# A minibinder against a DUF3846 protein

The target was a DUF3846 domain-containing protein from Cytophagales, possibly a single domain of a larger chain.

Target sequence: MRLIKIDPNTQTIEYVESTGKLNSLRELIECRMIDVCARQDNGDSLTVDDEALFLEPQPFAFRFGNYGQPVHGIALLTGTDEEGRTAEPTMTLEEAQQCVEWMGNVYTSPSFTVVPLYDRVLMPGIYPN

Starting binder, 63 residues: MKRRRRYLVIFSPGRSFELPEGVDPREENVILVLRFPNGKIVRIDARKAFHRNELPYVEVVED

This is the structural model for those sequences.
Amino acid sequence: MRLIKIDPNTQTIEYVESTGKLNSLRELIECRMIDVCARQDNGDSLTVDDEALFLEPQPFAFRFGNYGQPVHGIALLTGTDEEGRTAEPTMTLEEAQQCVEWMGNVYTSPSFTVVPLYDRVLMPGIYPN
Amino acid sequence: MKRRRRYLVIFSPGRSFELPEGVDPREENVILVLRFPNGKIVRIDARKAFHRNELPYVEVVED
Repeated sequence: MRLIKIDPNTQTIEYVESTGKLNSLRELIECRMIDVCARQDNGDSLTVDDEALFLEPQPFAFRFGNYGQPVHGIALLTGTDEEGRTAEPTMTLEEAQQCVEWMGNVYTSPSFTVVPLYDRVLMPGIYPN
Repeated sequence: MKRRRRYLVIFSPGRSFELPEGVDPREENVILVLRFPNGKIVRIDARKAFHRNELPYVEVVED
């Protein structure tokens, strides 16, 4: 199937061929784990590196349409079929280009909290990594 | 005393959060939590992070 690849490092937006299977998506994005974000009303969305914000340095970013936060790293614009599987996007290349604003080397910062450790029985799941 | 100890959590080159005044990571059993806007969470044992050479770690700043 033909997908749209958005690469903020090269500032390119192009058609790419994919099987739509997990292996193909991970290879095109160059990541270990994928996630889906920026869901559009037309059923299109971005498939991205799930771990991009943990990288040092964070990869270059772009803004996509009205999605409220920067997208870091290579992304694939994908559609969804009636069974919820990866499909070709509804957007054309030109429409995708109009949605993308390159942001360069921006940093998406976490928030910070200090949590006292209580007895592990009372607060399971809050333990040191 | 003439010196105050502040503790910084260094989570990226040139980026840190300061621990609240009165929190001593060497004496208190606390978890440092970083929450990213995409929903991902990094949990750091403050005592273990104090003795690390990798990000994230805790650094002491004496005035």

The site centered on a target strand running from Ser111 to Pro116. The binder's third strand paired with it through backbone hydrogen bonds, while binder side chains covered target Pro110, Phe112 and Val114. Nearby, the target offered a helical patch of Leu53 and Phe54, flanked by the acidic Asp50 and Glu56.

All structures and binding outcomes described here were computed, and none was measured. Each variant was made from the best binder so far, called the parent, and compared with it.

## 1. F17M+N38W

Binder Phe17, in the second strand, lay against target Pro110, Ser111 and Phe112, and the binder's loop residue Asn38 touched target Leu53. In this variant, predicted binding was far weaker than in the parent. No reliable pose emerged. Methionine may have covered the target strand less well than a flat ring, or tryptophan may have crowded the loop.

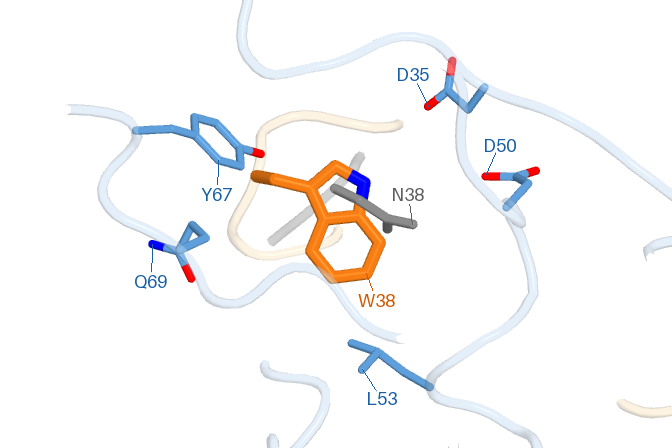
N38W near target Asp50, Leu53 and Gln69, with the old side chain gray, the new one orange and target residues blue. Dashes in these pictures mark polar contacts in a single prediction; the description keeps to bonds found in a majority of the models.

## 2. I31L+F36R+D45E

In the binder's third strand, Ile31 paired with target Val115 and touched Leu117 and Tyr127, while Phe36 met target Leu53, Phe54 and Pro110. Binder Asp45 grazed target Asn129. The variant was predicted to be much the weaker binder and could not be placed with confidence. Putting a charged arginine against three nonpolar residues was a likely cause.

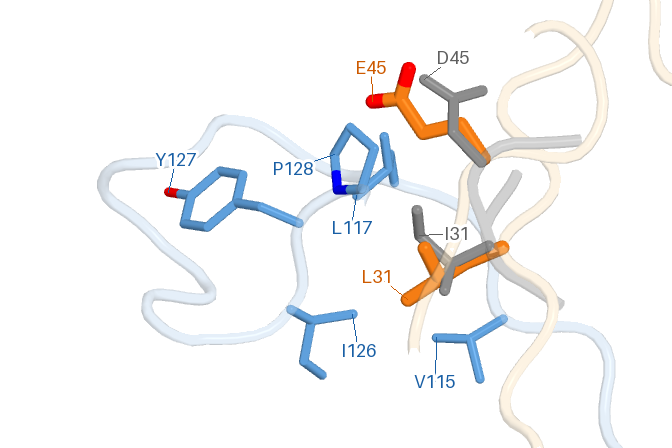
I31L and D45E, laid onto the parent's pose, near target Val115, Leu117 and Tyr127.

## 3. F36I+N38T

Binder Phe36 and Asn38 shared target Leu53, with the ring also reaching target Phe54 and Pro110. The binder carrying both changes fell far short of the parent in predicted binding, and its position was uncertain. Isoleucine is nonpolar but shorter and branched, so it may have failed to span the patch, although threonine could also have contributed.

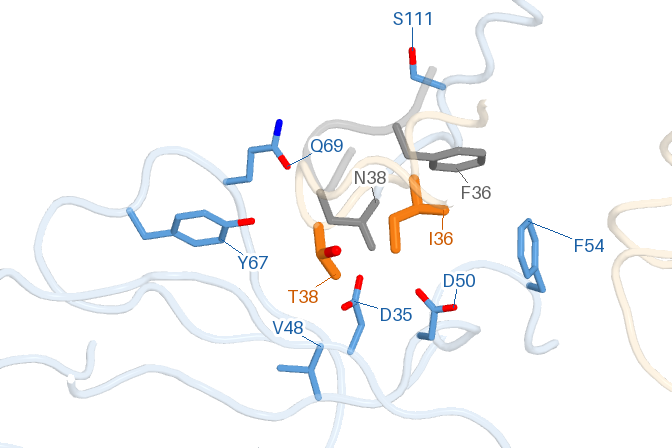
F36I and N38T near target Asp50, Phe54 and Ser111.

## 4. N38Y+D45S

Binder Asn38 rested on target Leu53, and Asp45, in the binder's fourth strand, scarcely reached target Asn129. The changes made the modelled hold much looser, leaving no dependable pose. Because the aspartate had so little contact, a bulky ring in the loop seemed the likelier problem.

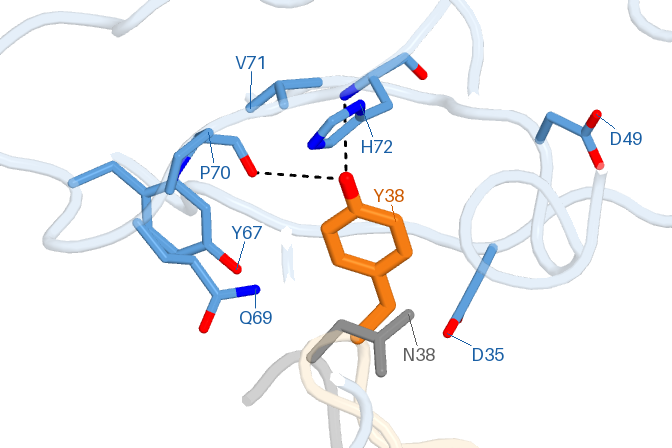
N38Y near target Tyr67, Gln69 and Pro70.

## 5. F17I+V33E+K40S

Binder Phe17 covered target Pro110 through Phe112, and binder Val33 paired with target Thr113. Binder Lys40 formed a salt bridge with target Asp50 and leaned on Phe54. Computed binding was far weaker than in the parent, with no convincing arrangement of the chains. Losing both an aromatic ring and a complementary charge could account for this.

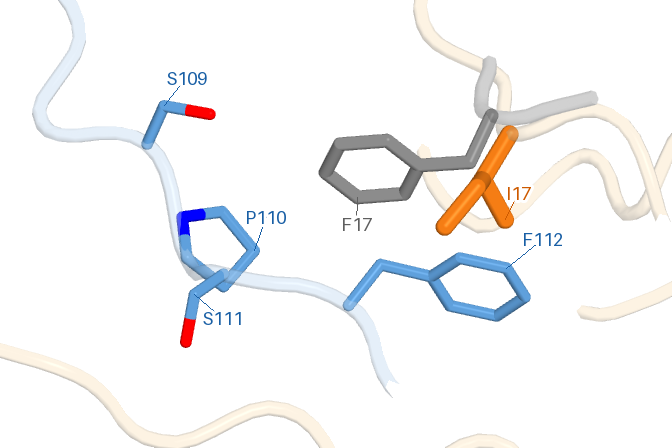
F17I, laid onto the parent's pose, beside target Pro110, Ser111 and Phe112.

## 6. V30E+L34F+I44N

Binder Val30 contacted target Val114 and Pro116, binder Leu34 met target Pro110 and Phe112, and binder Ile44 brushed target Asn129. The variant was predicted to be a much poorer binder, and its contacts could not be assigned. Glutamate probably suited its nonpolar neighbors badly, and phenylalanine may have overfilled the leucine's space.

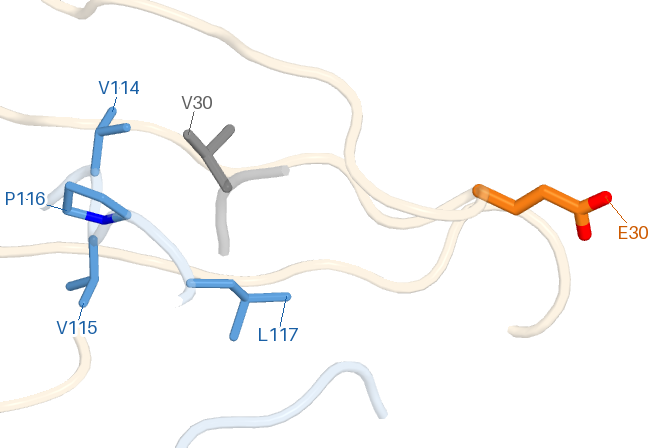
V30E, laid onto the parent's pose, near target Val114 and Pro116.

## 7. V33S+F36W

Binder Val33 was hydrogen-bonded to the backbone of target Thr113, and binder Phe36 sat against target Leu53, Phe54 and Pro110. The binder carrying this pair far outperformed the parent in predicted binding and became the new parent.

Ser33 kept the backbone bond and also settled against target Thr113, whose hydroxyl group may favor a polar neighbor. Trp36 met the same partners as the phenylalanine, and its broader ring plausibly covered them more fully. Neither change was tried alone, so the credit could not be divided.

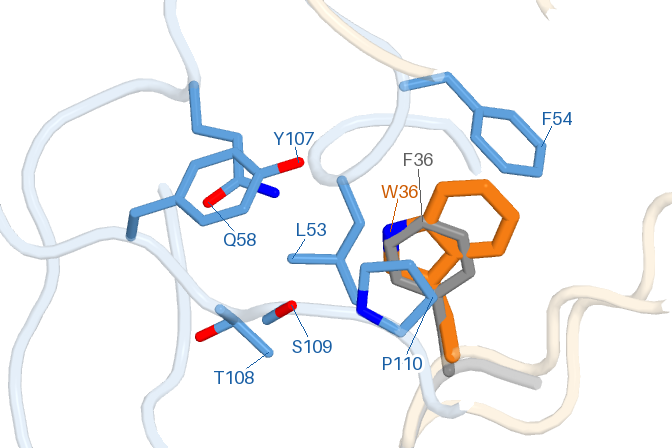
F36W among target Leu53, Phe54 and Pro110.

## 8. R15K+N29D+S33E

Binder Arg15 lay against target Tyr107. Binder Asn29 and Ser33 made backbone bonds and packing contacts with target Leu117 and Thr113, respectively. The changes tightened the predicted hold, and all three were carried forward into the new parent.

Each new residue kept its predecessor's partners, so the contacts did not explain the gain. Backbone pairing can accommodate different side chains, and the presence of Glu33 here suggested that glutamate at this position was not in itself the obstacle in variant 5.

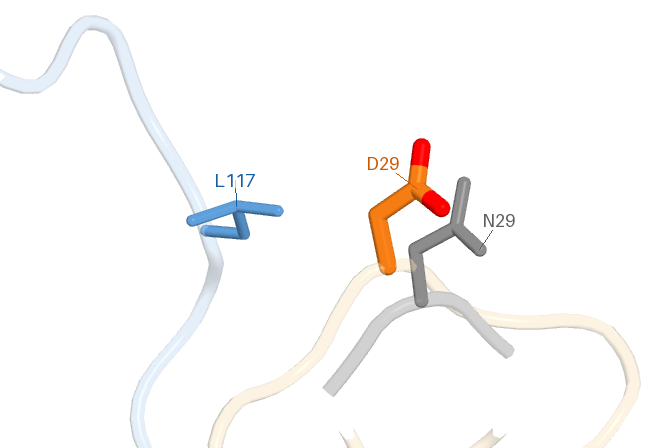
N29D beside target Leu117.

## 9. F17V+K48E+R52K

Binder Phe17 spanned target Pro110 and Phe112. Lys48, in the binder's helix, grazed target Pro128, while binder Arg52 had no steady partner. Predicted binding was far weaker than in the parent.

Val17 reached target Phe112 but not Pro110, and both other new residues brushed target Tyr127. Binder Val9 lost target Phe112, although binder Val42 gained target Phe54. The small valine probably left the target strand poorly covered.

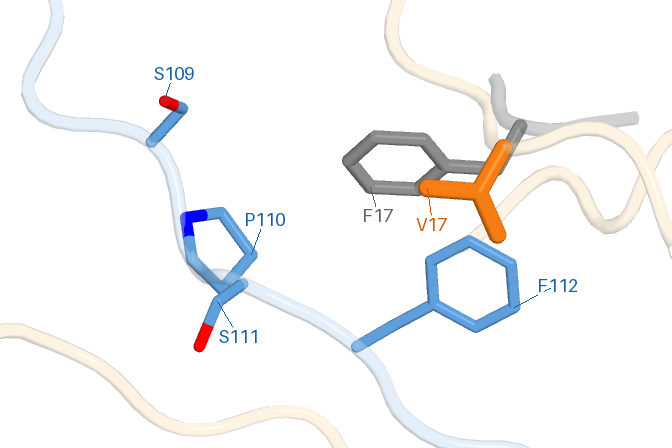
F17V beside target Pro110 and Phe112.

## 10. F11I+R43Q+K48H

Phe11, in the binder's first strand, rested on target Pro110. Binder Arg43 made no lasting contact, and binder Lys48 only skimmed target Pro128. The variant was computed to be much the weaker binder and had no trustworthy pose. Aromatic faces stack well on proline, making the lost ring the leading suspect.

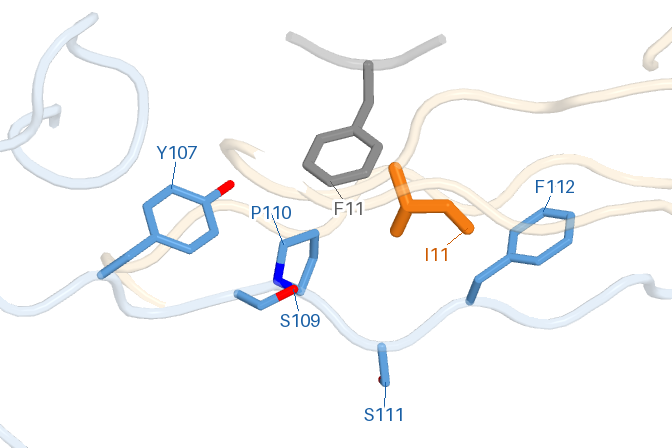
F11I, laid onto the parent's pose, near target Tyr107, Pro110 and Phe112.

## 11. P20S+N38G+V42Y

The binder's loop residues Pro20 and Asn38 touched target Val114 and Leu53, respectively, and binder Val42 just reached target Phe54. With these changes the binder greatly underperformed the parent in predicted binding, and its placement was unresolved. Serine and glycine may have made two contact loops too flexible, though crowding by tyrosine was also possible.

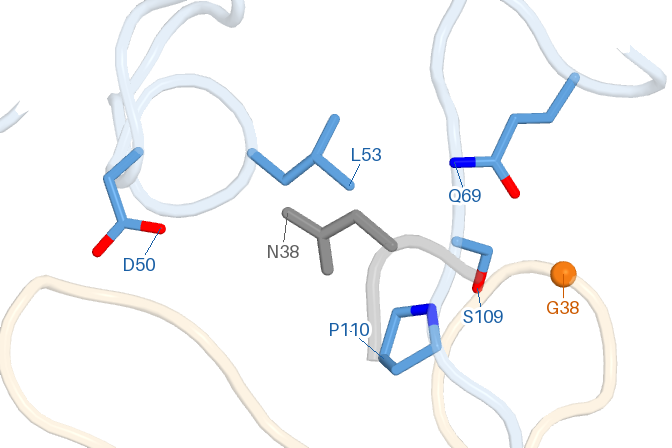
N38G, laid onto the parent's pose, near target Asp50, Leu53 and Gln69.

## 12. P13H+R43L

Pro13, in the loop after the binder's first strand, lay against target Glu56, whereas binder Arg43 had no regular partner. The changes loosened the modelled hold greatly. His13 hardly reached target Glu56, while Leu43 gained a contact with target Ile126. Proline may have maintained a loop shape worth more than the added nonpolar contact.

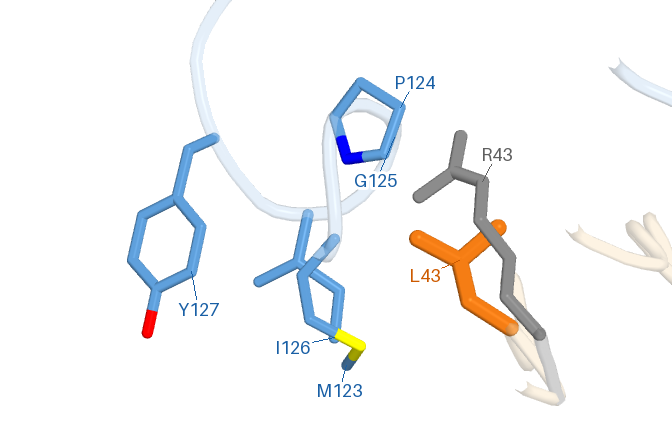
R43L near target Ile126 and Tyr127.

## 13. L32V+E33M

In the binder's pairing strand, Leu32 pressed against target Phe112, and Glu33 bonded to and lay alongside target Thr113. Predicted binding was far weaker than in the parent.

Val32 only skimmed target Phe112, Thr113 and Val114, and Met33 kept the backbone bond without the packing. Binder Val9 and Leu19 also lost target Phe112, suggesting that shortening one side chain may have unsettled the whole cluster around that ring.

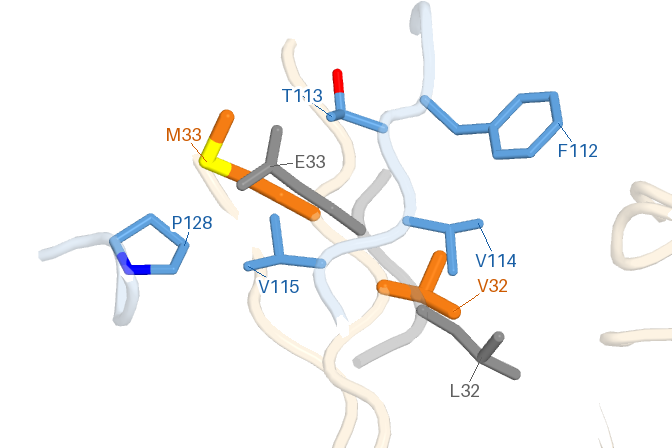
L32V and E33M opposite target Phe112, Thr113 and Val114.

## 14. P13E+F17N+K40A

Binder Pro13 touched target Glu56, binder Phe17 covered target Pro110 and Phe112, and binder Lys40 engaged target Asp50 and Phe54. The variant was predicted to bind much more weakly, and no secure pose was found. Each change carried a plausible cost: glutamate approached a like charge, asparagine replaced a nonpolar ring, and alanine could not form the salt bridge.

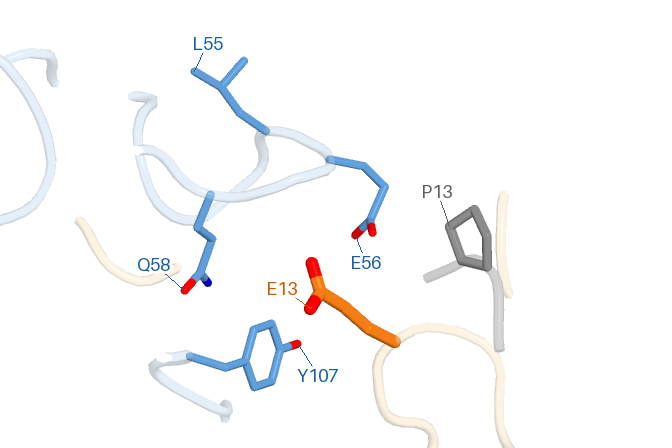
P13E, laid onto the parent's pose, near target Glu56 and Tyr107.

## 15. P13D+F17I+V30G

Binder Pro13 met target Glu56, binder Phe17 met target Pro110 and Phe112, and binder Val30 met target Val114. The altered binder fell far below the parent in computed binding.

It adopted a different pose, in which Asp13 and Ile17 had no stable contacts and Gly30 grazed target Phe112. Weakening three separate contact points, with glycine also a poor strand former, probably left the original arrangement unsupported.

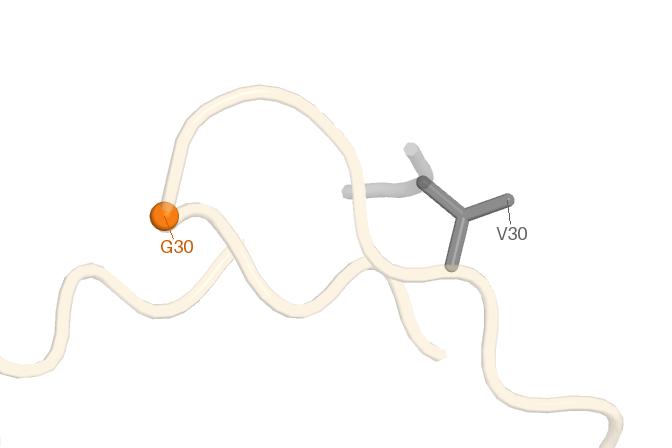
V30G, with the parent laid onto the new pose and no target residue close enough to draw.

## 16. K15L+F17P+L19P

Binder Lys15 leaned on target Tyr107, binder Phe17 on target Pro110 and Phe112, and binder Leu19 on that same Phe112. The predicted hold became far looser, with no credible pose. Proline lacks a backbone amide hydrogen, so introducing two in and just beyond the second strand probably disturbed the sheet as well as its packing.

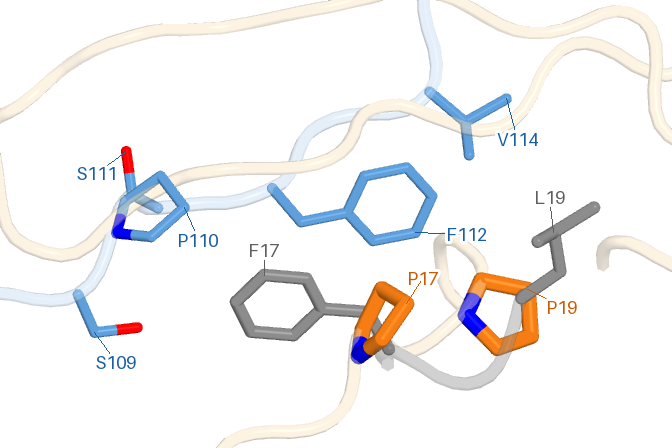
F17P and L19P, laid onto the parent's pose, near target Pro110, Phe112 and Val114.

## 17. P13K+R43W+D45I

Binder Pro13 contacted target Glu56. In the binder's fourth strand, Arg43 had no consistent partner and Asp45 brushed target Leu117. Modelled binding was far weaker than in the parent.

The pose shifted, leaving Lys13 without a steady contact, while Trp43 and Ile45 grazed target Arg120 and Leu117, respectively. The binder gained packing on target Val114 and Phe54 and a hydrogen bond to target Gln69. However, binder Val9, Phe11 and Ser12 parted from target Phe112, Pro110 and Glu56, consistent with the proline helping to position the first strand.

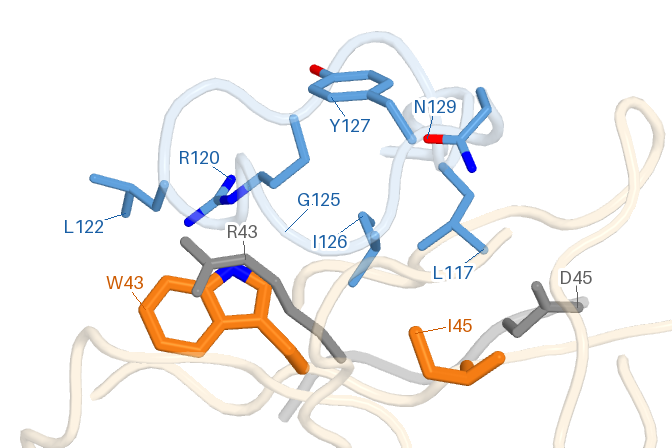
R43W and D45I near target Leu117, Arg120 and Ile126.

## 18. L19S+D29R+E33L

Binder Leu19 touched target Phe112, while binder Asp29 and Glu33 paired with target Leu117 and Thr113. The binder carrying these changes greatly underperformed the parent in predicted binding and could not be reliably positioned. Serine probably weakened the nonpolar cluster, though the charge reversal and the leucine may have shared the blame.

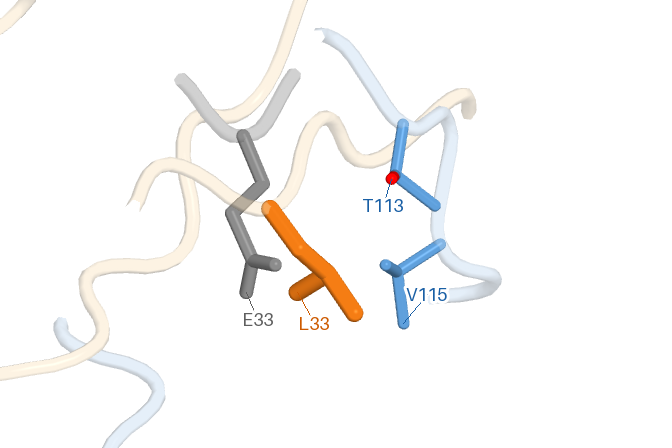
E33L, laid onto the parent's pose, beside target Thr113 and Val115.

## What the target wants from a binder

Variant 8 ranked highest overall. It differed from the start by R15K+N29D+V33E+F36W and was predicted to bind far better, with a confidently modelled interface.

Final binder: MKRRRRYLVIFSPGKSFELPEGVDPREEDVILELRWPNGKIVRIDARKAFHRNELPYVEVVED

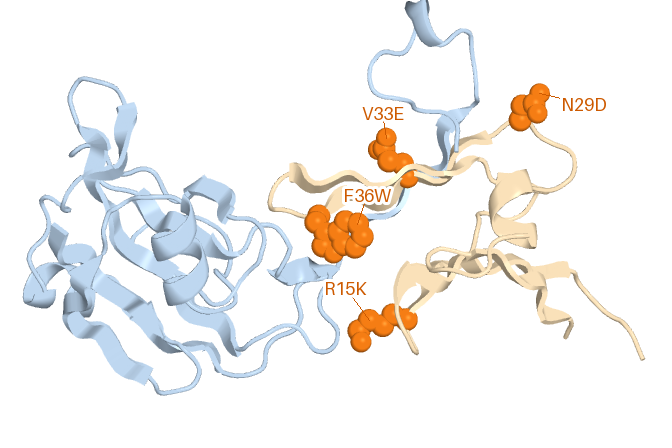
The final complex, with the target pale blue, the binder pale orange and side chains that differ from the start as orange spheres.

The predictions favored an interface built on backbone pairing between binder positions 29, 31, 33 and 35 and target Leu117, Val115, Thr113 and Ser111. Acidic side chains were accommodated at 29 and 33. Around this pairing, they favored ample nonpolar side chains: binder Val9, Phe17, Leu19, Leu32 and Leu34 around target Phe112, aromatic rings at binder positions 11 and 17 against target Pro110, and a large aromatic at 36 over target Leu53 and Phe54. At the rim, the preferred binder placed Lys15 on target Tyr107 and kept Lys40 opposite target Asp50, Asn38 on target Leu53, and Ser12 and Pro13 beside target Glu56.

The predictions disfavored variants that shrank the nonpolar cluster or made it polar, removed the ring at binder position 36, or replaced binder Pro13, Asn38 or Lys40. New peripheral contacts did not make up for such losses. Because every variant combined several changes, these preferences remained inferences about individual positions.